The target was the flagellar FliJ protein from Desulfobacca acetoxidans.

Target sequence: MKTSGRFRFPLQTVLKVRILREELARLELAQAQGRLARSRKALAETETYIAGTLGRMKEEAVRNWKASEYQMLFRYLDHLKAARAGWQDQVAQNEAVVKEKMLALEKCHQERQLLENLREKKFVEFRRELTKFLENQSEAMVLARWRPSA

Starting minibinder: KFDLKKILDDLVEVRKELKAEGGDDEDIAELKEEIFKFLKKAKDLYDDVDDDADDDDDDDEAKADELVARLKQLIDALDELLDRLAEYEDDQ

The predicted pose of the binder on its target:
């Protein structure tokens, strides 16, 4: 039987690394979710501004507006539509990153769980061997007391 | 899909080395290198999160502050683990 110090230290350190790796994956996912939420908010705000600008253009169609005022609103609307397209692309990119980070976290969790299960099996085997050793030592003491009188 | 075959192969390889060779020095060196890699990743993420917090409203700033605090805890844990591995090498 090998010394338990050599065997246990590498396994315990590997488990610690797996726990830390999972925590890092959780933090990476949290950052990606934050970036996705911010990009979705920016898209929603841009869509609100587009609707508001269209509403103003409809309302002002019955009023005497200068041609320069209409031109400014049209240029502003064109700017908003370009911004919307940019945010739509950013949301799609951020959604893909979130999916990637979710899969990475799931992989880290499974790797940690397998090692924790292995550690549990080793602990159960150790307890079983210890119990067996203690029973044999008790049995040896009983047999020494029952030696035949010769 | 979980890459179960890769997980099992990793466990078999580590177990095989510990069981057959007592190659603790090589295992320690591999673990130290992996820990250095994670520490670099954690510090890079810390910088990215800190940069993101400068641009946001109060709610997003509070979420970023929580993430920074957890990252600092993770960095401290990785540093402590490296210190313990260095002490182990000195005892050999």
């Amino acid at each position: 039987m090998k010394t338990s110090g050599r065997f246990r230290f590498p396994l315990q350190t590997v488990l610690k690394v797996r726990i830390l790796r999972e925590e890092l994956a959780r933090l990476e996912l949290a950052q990606a979710q934050g970036r996705l939420a911010r990009s979705r908010k920016a898209l929603a705000e841009t869509e609100t501004y587009i609707a508001g600008t269209l509403g103003r253009m409809k309302e002002e169609a019955v009023r005497n507006w200068k041609a320069s005022e209409y031109q400014m609103l049209f240029r502003y609307l064109d700017h908003l539509k370009a911004a919307r397209a940019g945010w739509q692309d950013q949301v799609a990119q951020n959604e893909a990153v979130v999916k990637e980070k979710m899969l990475a976290l799931e992989k880290c969790h499974q790797e940690r769980q397998l090692l924790e299960n292995l550690r549990e099996k080793k602990f159960v085997e150790f307890r079983r061997e210890l119990t067996k050793f203690l029973e044999n030592q008790s049995e040896a003491m009983v047999l020494a007391r029952w030696r035949p009188s010769a | 899909k979980f890459d179960l075959k890769k997980i099992l192969d990793d466990l078999v390889e580590v177990r095989k080395e510990l069981k057959a060779e007592g190659g603790d020095d090589e295992d320690i060196a591999e673990l130290k290198e992996e820990i250095f890699k994670f520490l670099k990743k954690a510090k890079d993420l810390y910088d990215d999160v800190d940069d993101d917090a400068d641009d946001d409203d109060d709610d997003d700033e509070a979420k970023a502050d929580e993430l920074v605090a957890r990252l600092k805890q993770l960095i401290d844990a990785l540093d402590e683990l490296l210190d313990r591995l260095a002490e182990y090498e000195d005892d050999q």

All structures and binding effects described here came from computation, not from measurement.

## Variant 1: I7→V and Y88→I

The first variant combined I7→V in the binder's first helix with Y88→I in its third. The starting design had no reliable placement on FliJ, so neither original residue had a known partner. The pair ranked about level with the start, which remained the incumbent. Both side chains became smaller, and the placement stayed uncertain.

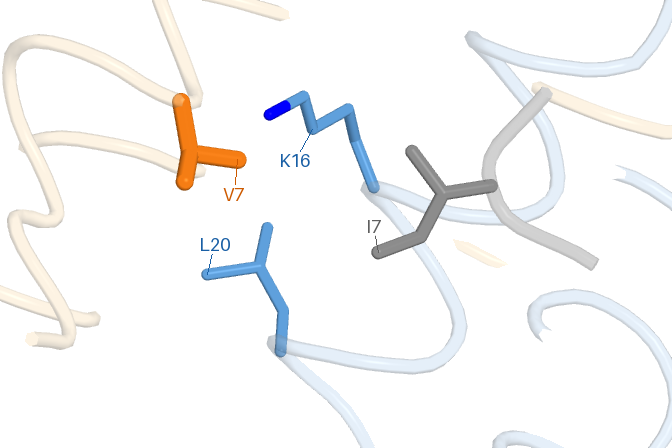
Binder I7→V with target K16 and L20, the old binder overlaid on the new pose; close-ups show the old side chain in gray, the new one in orange and target residues in blue. Only one of the repeated predictions is pictured each time, with dashes for its possible hydrogen bonds; only those that persist from model to model count as bonds in the text.

## Variant 2: Y88→I

Y88→I was next tested alone, replacing an aromatic ring of unknown contacts with a branched aliphatic group. Predicted binding was essentially unchanged, and the substitution was dropped. The binder still had no dependable position on the target.

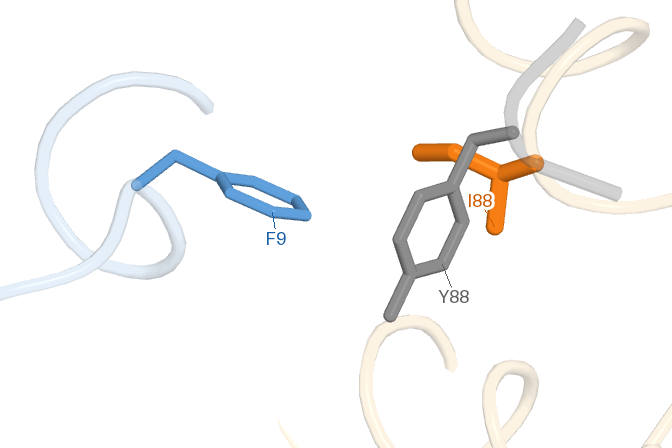
Binder Y88→I with target F9.

## Variant 3: D24→P

D24→P altered the loop between the binder's first two helices, where no contacts could yet be assigned. The variant performed like the incumbent in silico and was set aside. Proline removes the charge and restricts the backbone, but it did not settle the binding mode.

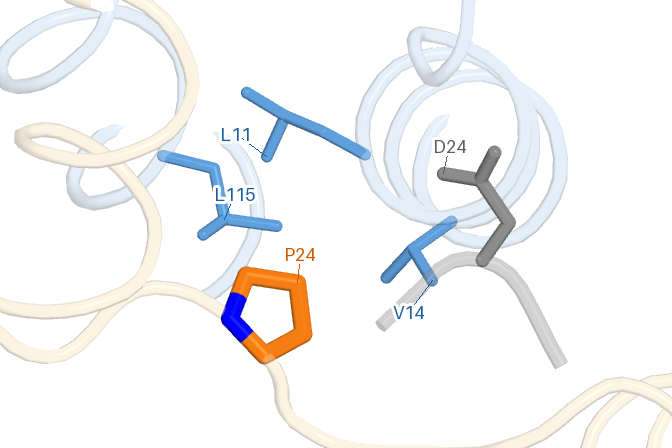
Binder D24→P with target L11, V14 and L115, the old binder overlaid on the new pose.

## Variant 4: D24→Q

The same unplaced aspartate was exchanged for a neutral, polar side chain in D24→Q. Neither a gain nor a loss was predicted, and the incumbent stood. With two such different replacements making little difference, this position probably was not what limited the design.

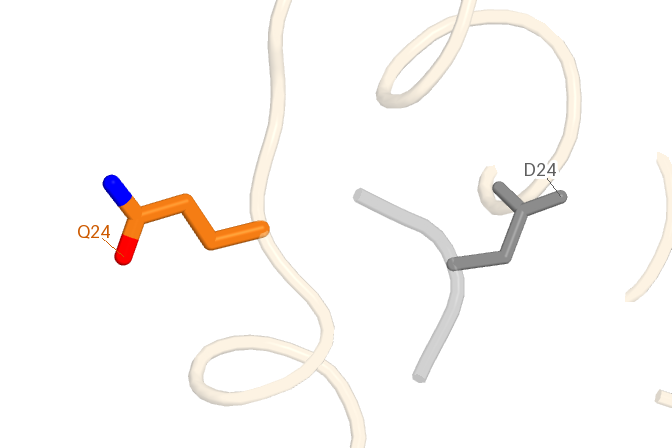
Binder D24→Q, the old binder overlaid on the new pose, with no target residue near enough to draw.

## Variant 5: K6→N and L74→R

K6→N removed a positive charge from the binder's first helix, while L74→R added one to its third. Neither original residue had an established partner. This variant was predicted to bind worse and was discarded. Its placement was also unreliable, and this comparison alone could not say which substitution was responsible.

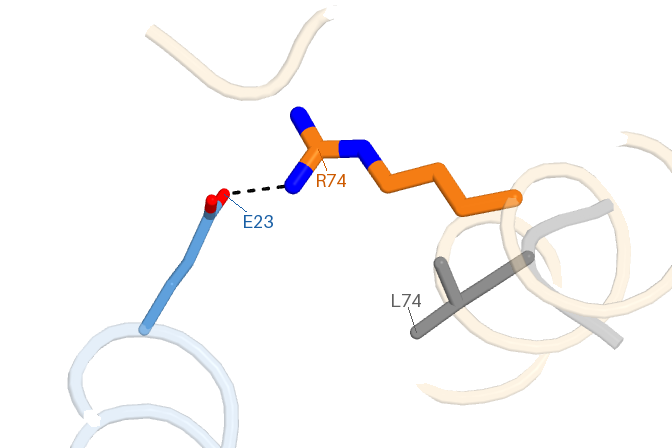
Binder L74→R with target E23, the old binder overlaid on the new pose.

## Variant 6: D52→S and L67→V

D52→S in the binder's second helix was paired with L67→V in its third, again with the original contacts unknown. The combination underperformed in silico and was not kept. No trustworthy complex emerged to explain why. The missing carboxylate, the shorter hydrophobic side chain or both could have mattered.

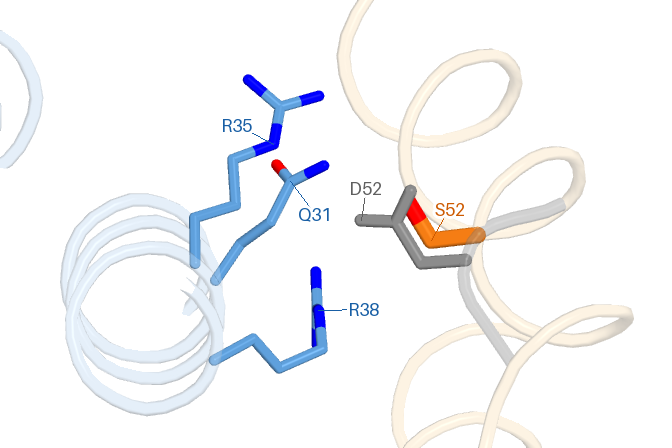
Binder D52→S with target Q31, R35 and R38.

## Variant 7: L74→R

L74→R was then made by itself in the starting design, where the leucine had no assignable contacts. It ranked worse and was rejected, so it could have accounted for the loss predicted in variant 5. The pose remained uncertain, but a long, charged side chain may have disrupted packing that needed a hydrophobic one, within the binder or against FliJ.

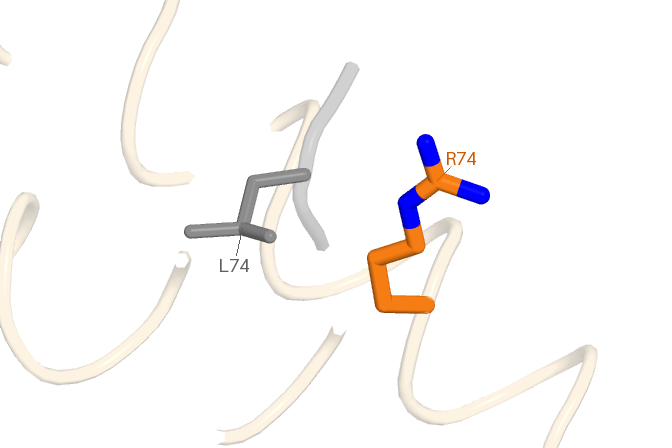
Binder L74→R, the old binder overlaid on the new pose, with no target residue within drawing range.

## Variant 8: V14→N

V14→N put a polar amide in place of a valine in the binder's first helix, whose partners were likewise unknown. The substitution was expected to enhance affinity, and this variant became the incumbent. The binder could now be placed on FliJ, yet N14 made no consistent contact with it. The contacts therefore did not explain the result, and the effect may have been indirect, through the arrangement of the binder's helices.

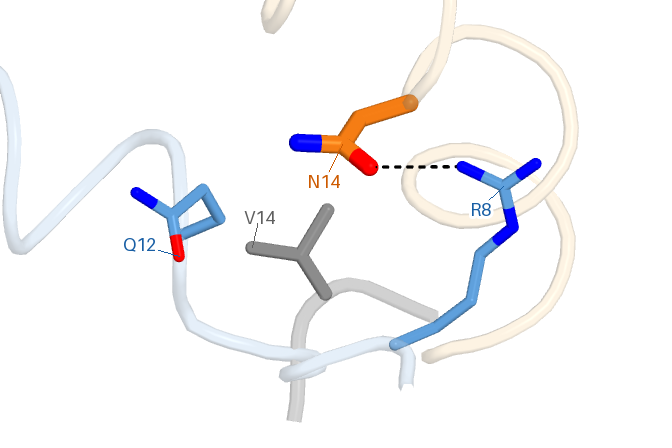
Binder V14→N with target R8 and Q12, the old binder overlaid on the new pose.

## Variant 9: I7→V and K41→R

On the N14 background, I7→V was combined with K41→R in the binder's second helix. I7 had only grazed target L20, while the binder's K41 lay against target L24. The result was a predicted gain, and both substitutions were carried forward.

V7 now rested on target F133. R41 kept the contact with L24 and added a salt bridge to target E28. Arginine plausibly suited this spot because its aliphatic stem could cover the leucine while its charged tip reached the glutamate. Neither substitution was tested alone, however, so the credit could not be divided.

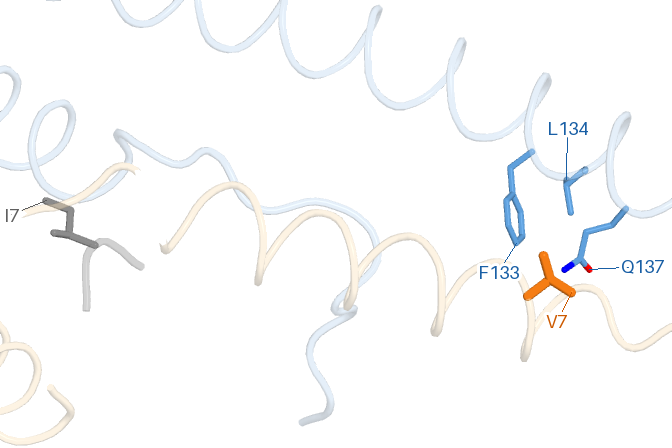
Binder I7→V with target F133, L134 and Q137, the old binder overlaid on the new pose.

## Variant 10: L45→V

L45→V shortened a side chain in the binder's second helix that had nestled against target L27, E28 and Q31. A large loss of affinity was predicted, and the incumbent kept its leucine. With valine, the binder could no longer be placed reliably. Valine is also hydrophobic, but it has less reach and is less favorable in a helix, so it probably failed to maintain packing on which the whole binding mode depended.

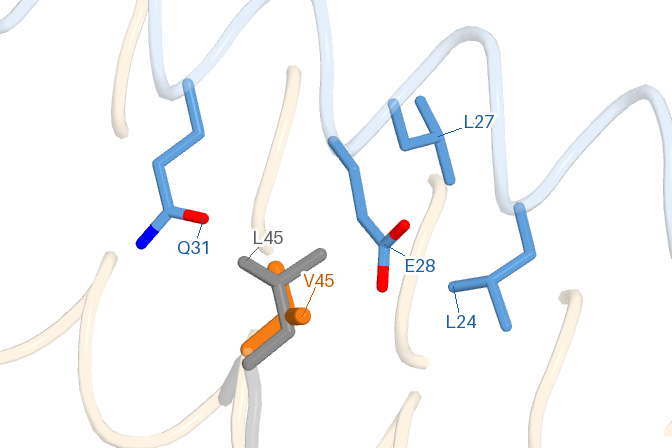
Binder L45→V with target L24, L27, E28 and Q31.

## Variant 11: F2→I and D56→A

F2→I changed a residue near the binder's N-terminus that had brushed target Q137. D56→A changed one in the acidic loop after the second helix that had no lasting partner on FliJ. Together they outperformed the incumbent in silico and replaced it.

The binder shifted on the target, but neither I2 nor A56 held a stable contact. Removing an aromatic ring or easing the crowding of negative charges in the loop might have helped, though the contacts offered no explanation and neither substitution was isolated.

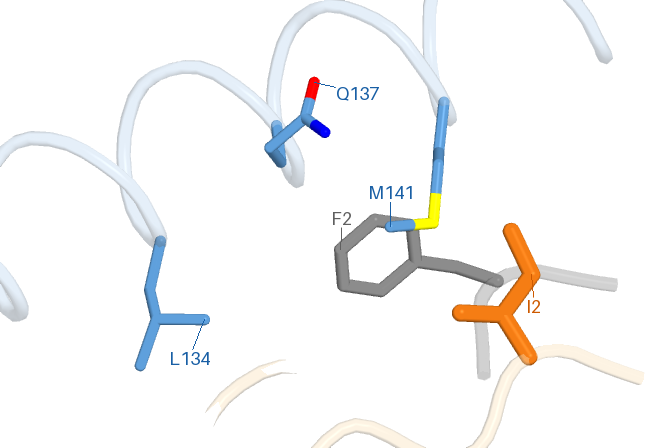
Binder F2→I with target L134, Q137 and M141.

## Variant 12: L78→F

L78→F enlarged a residue in the binder's third helix that sat against target L20. Predicted affinity stayed about the same, so leucine was retained. The binder moved, and F78 met the same L20. This site apparently accepted either hydrophobic side chain, with the larger ring finding no additional partner.

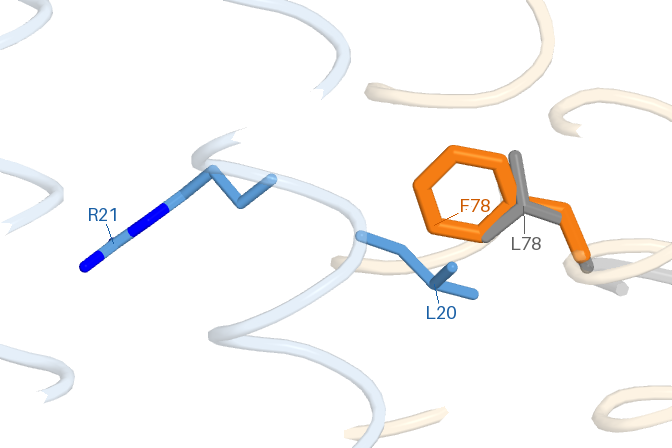
Binder L78→F with target L20 and R21.

## Variant 13: E17→R

E17→R reversed the charge of a residue in the binder's first helix that had no regular contact with FliJ. The variant ranked alongside the incumbent and was not adopted. In an altered pose, the binder's R17 lay against target R8, bringing two positive charges close together. Any benefit from the packing may have been offset by their repulsion.

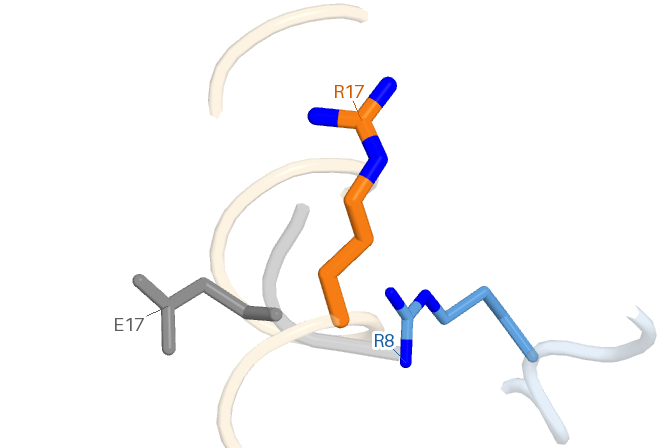
Binder E17→R with target R8, the old binder overlaid on the new pose.

## Variant 14: D60→Q

D60→Q neutralized an aspartate in the binder's third helix that had leaned on target R38. No appreciable change in binding was predicted, and D60 stayed. The pose moved, leaving Q60 in only glancing contact with target G34, A37 and R38. The aspartate had formed no salt bridge there, which may be why its charge was dispensable.

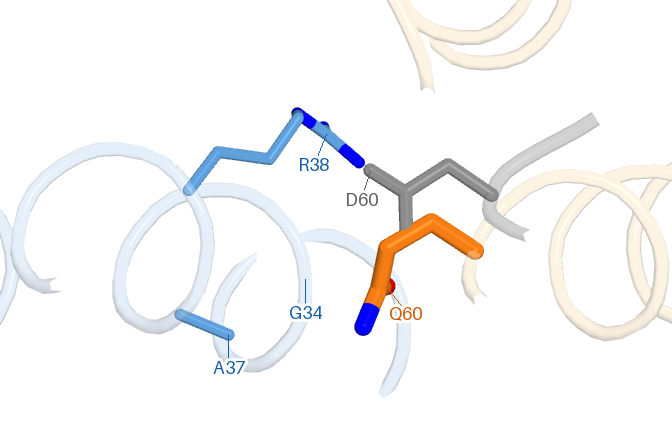
Binder D60→Q with target G34, A37 and R38.

## Variant 15: F38→L

F38→L replaced an aromatic residue in the binder's second helix that had packed against target V17 and R21. This variant was predicted to bind better and became the incumbent.

L38 kept the contact with target R21 and traded V17 for L24. The binder repositioned, and farther along the same helix its D52 gained a hydrogen bond to target Q31. The smaller leucine probably let this helix sit more snugly along FliJ, so that the benefit extended beyond the substituted position.

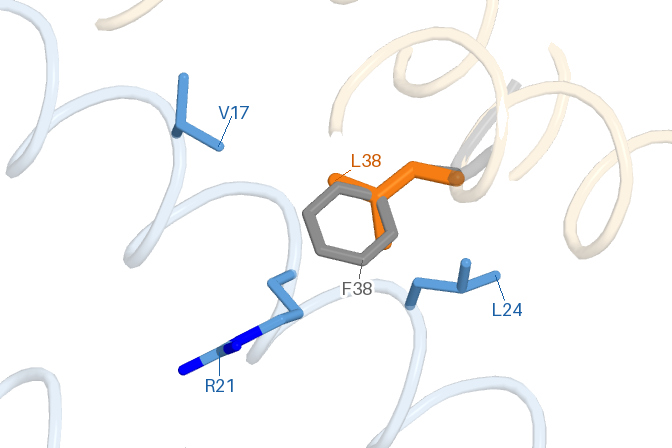
Binder F38→L with target V17, R21 and L24.

## What the predictions favor against FliJ

Variant 15 was the best design overall, carrying F2→I, I7→V, V14→N, F38→L, K41→R and D56→A. It ranked far better than the start and had a confidently modelled interface.

Final minibinder: KIDLKKVLDDLVENRKELKAEGGDDEDIAELKEEIFKLLKRAKDLYDDVDDDADDADDDDEAKADELVARLKQLIDALDELLDRLAEYEDDQ

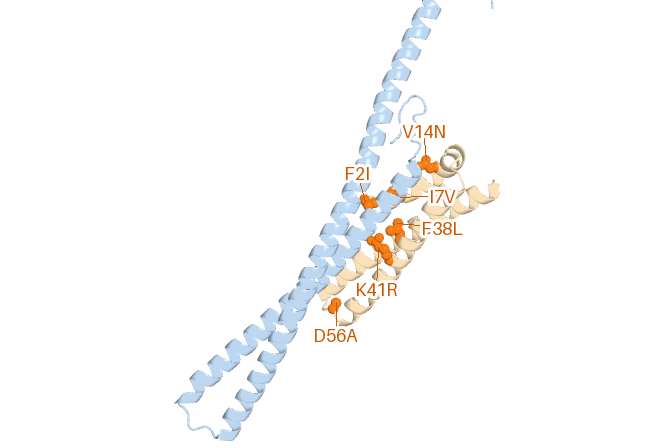
The final complex, with FliJ in pale blue, the binder in pale orange and side chains that differ from the start as orange spheres.

The predictions favored hydrophobic side chains along one helical face of FliJ. From the binder's second helix, L31 covered target T13 and V14, I35 met V17, L38 and A42 met L24, L45 lay on L27, E28 and Q31, and V49 touched Q31. From the third helix, L67 and L71 met target L27, L74 spanned L20, E23 and L24, and A77 and L78 met L20. Fit seemed to matter more than bulk: leucine outranked phenylalanine at binder position 38, matched it at 78 and far outranked valine at 45.

Complementary charges surrounded this strip. Binder E17 paired with target R8, E34 with R18 and R21, D52 with R35 and R38, and D57 with K41. Binder R41 and R70 paired with target E28 and E23. Most of these salt bridges were never tested individually, and one like-charge approach remained, between binder R84 and target K16.

In hindsight, the final interface suggested why variants 5 to 7 fell short, since they altered L74, L67 and D52, all of which met the target. The predictions thus favored keeping leucine at binder positions 38, 45 and 74, with acidic side chains facing FliJ's basic residues and arginines facing its glutamates. They argued against shortening L45 or placing a charge at position 74, and offered no reward for extra bulk at 78 or a positive charge beside target R8.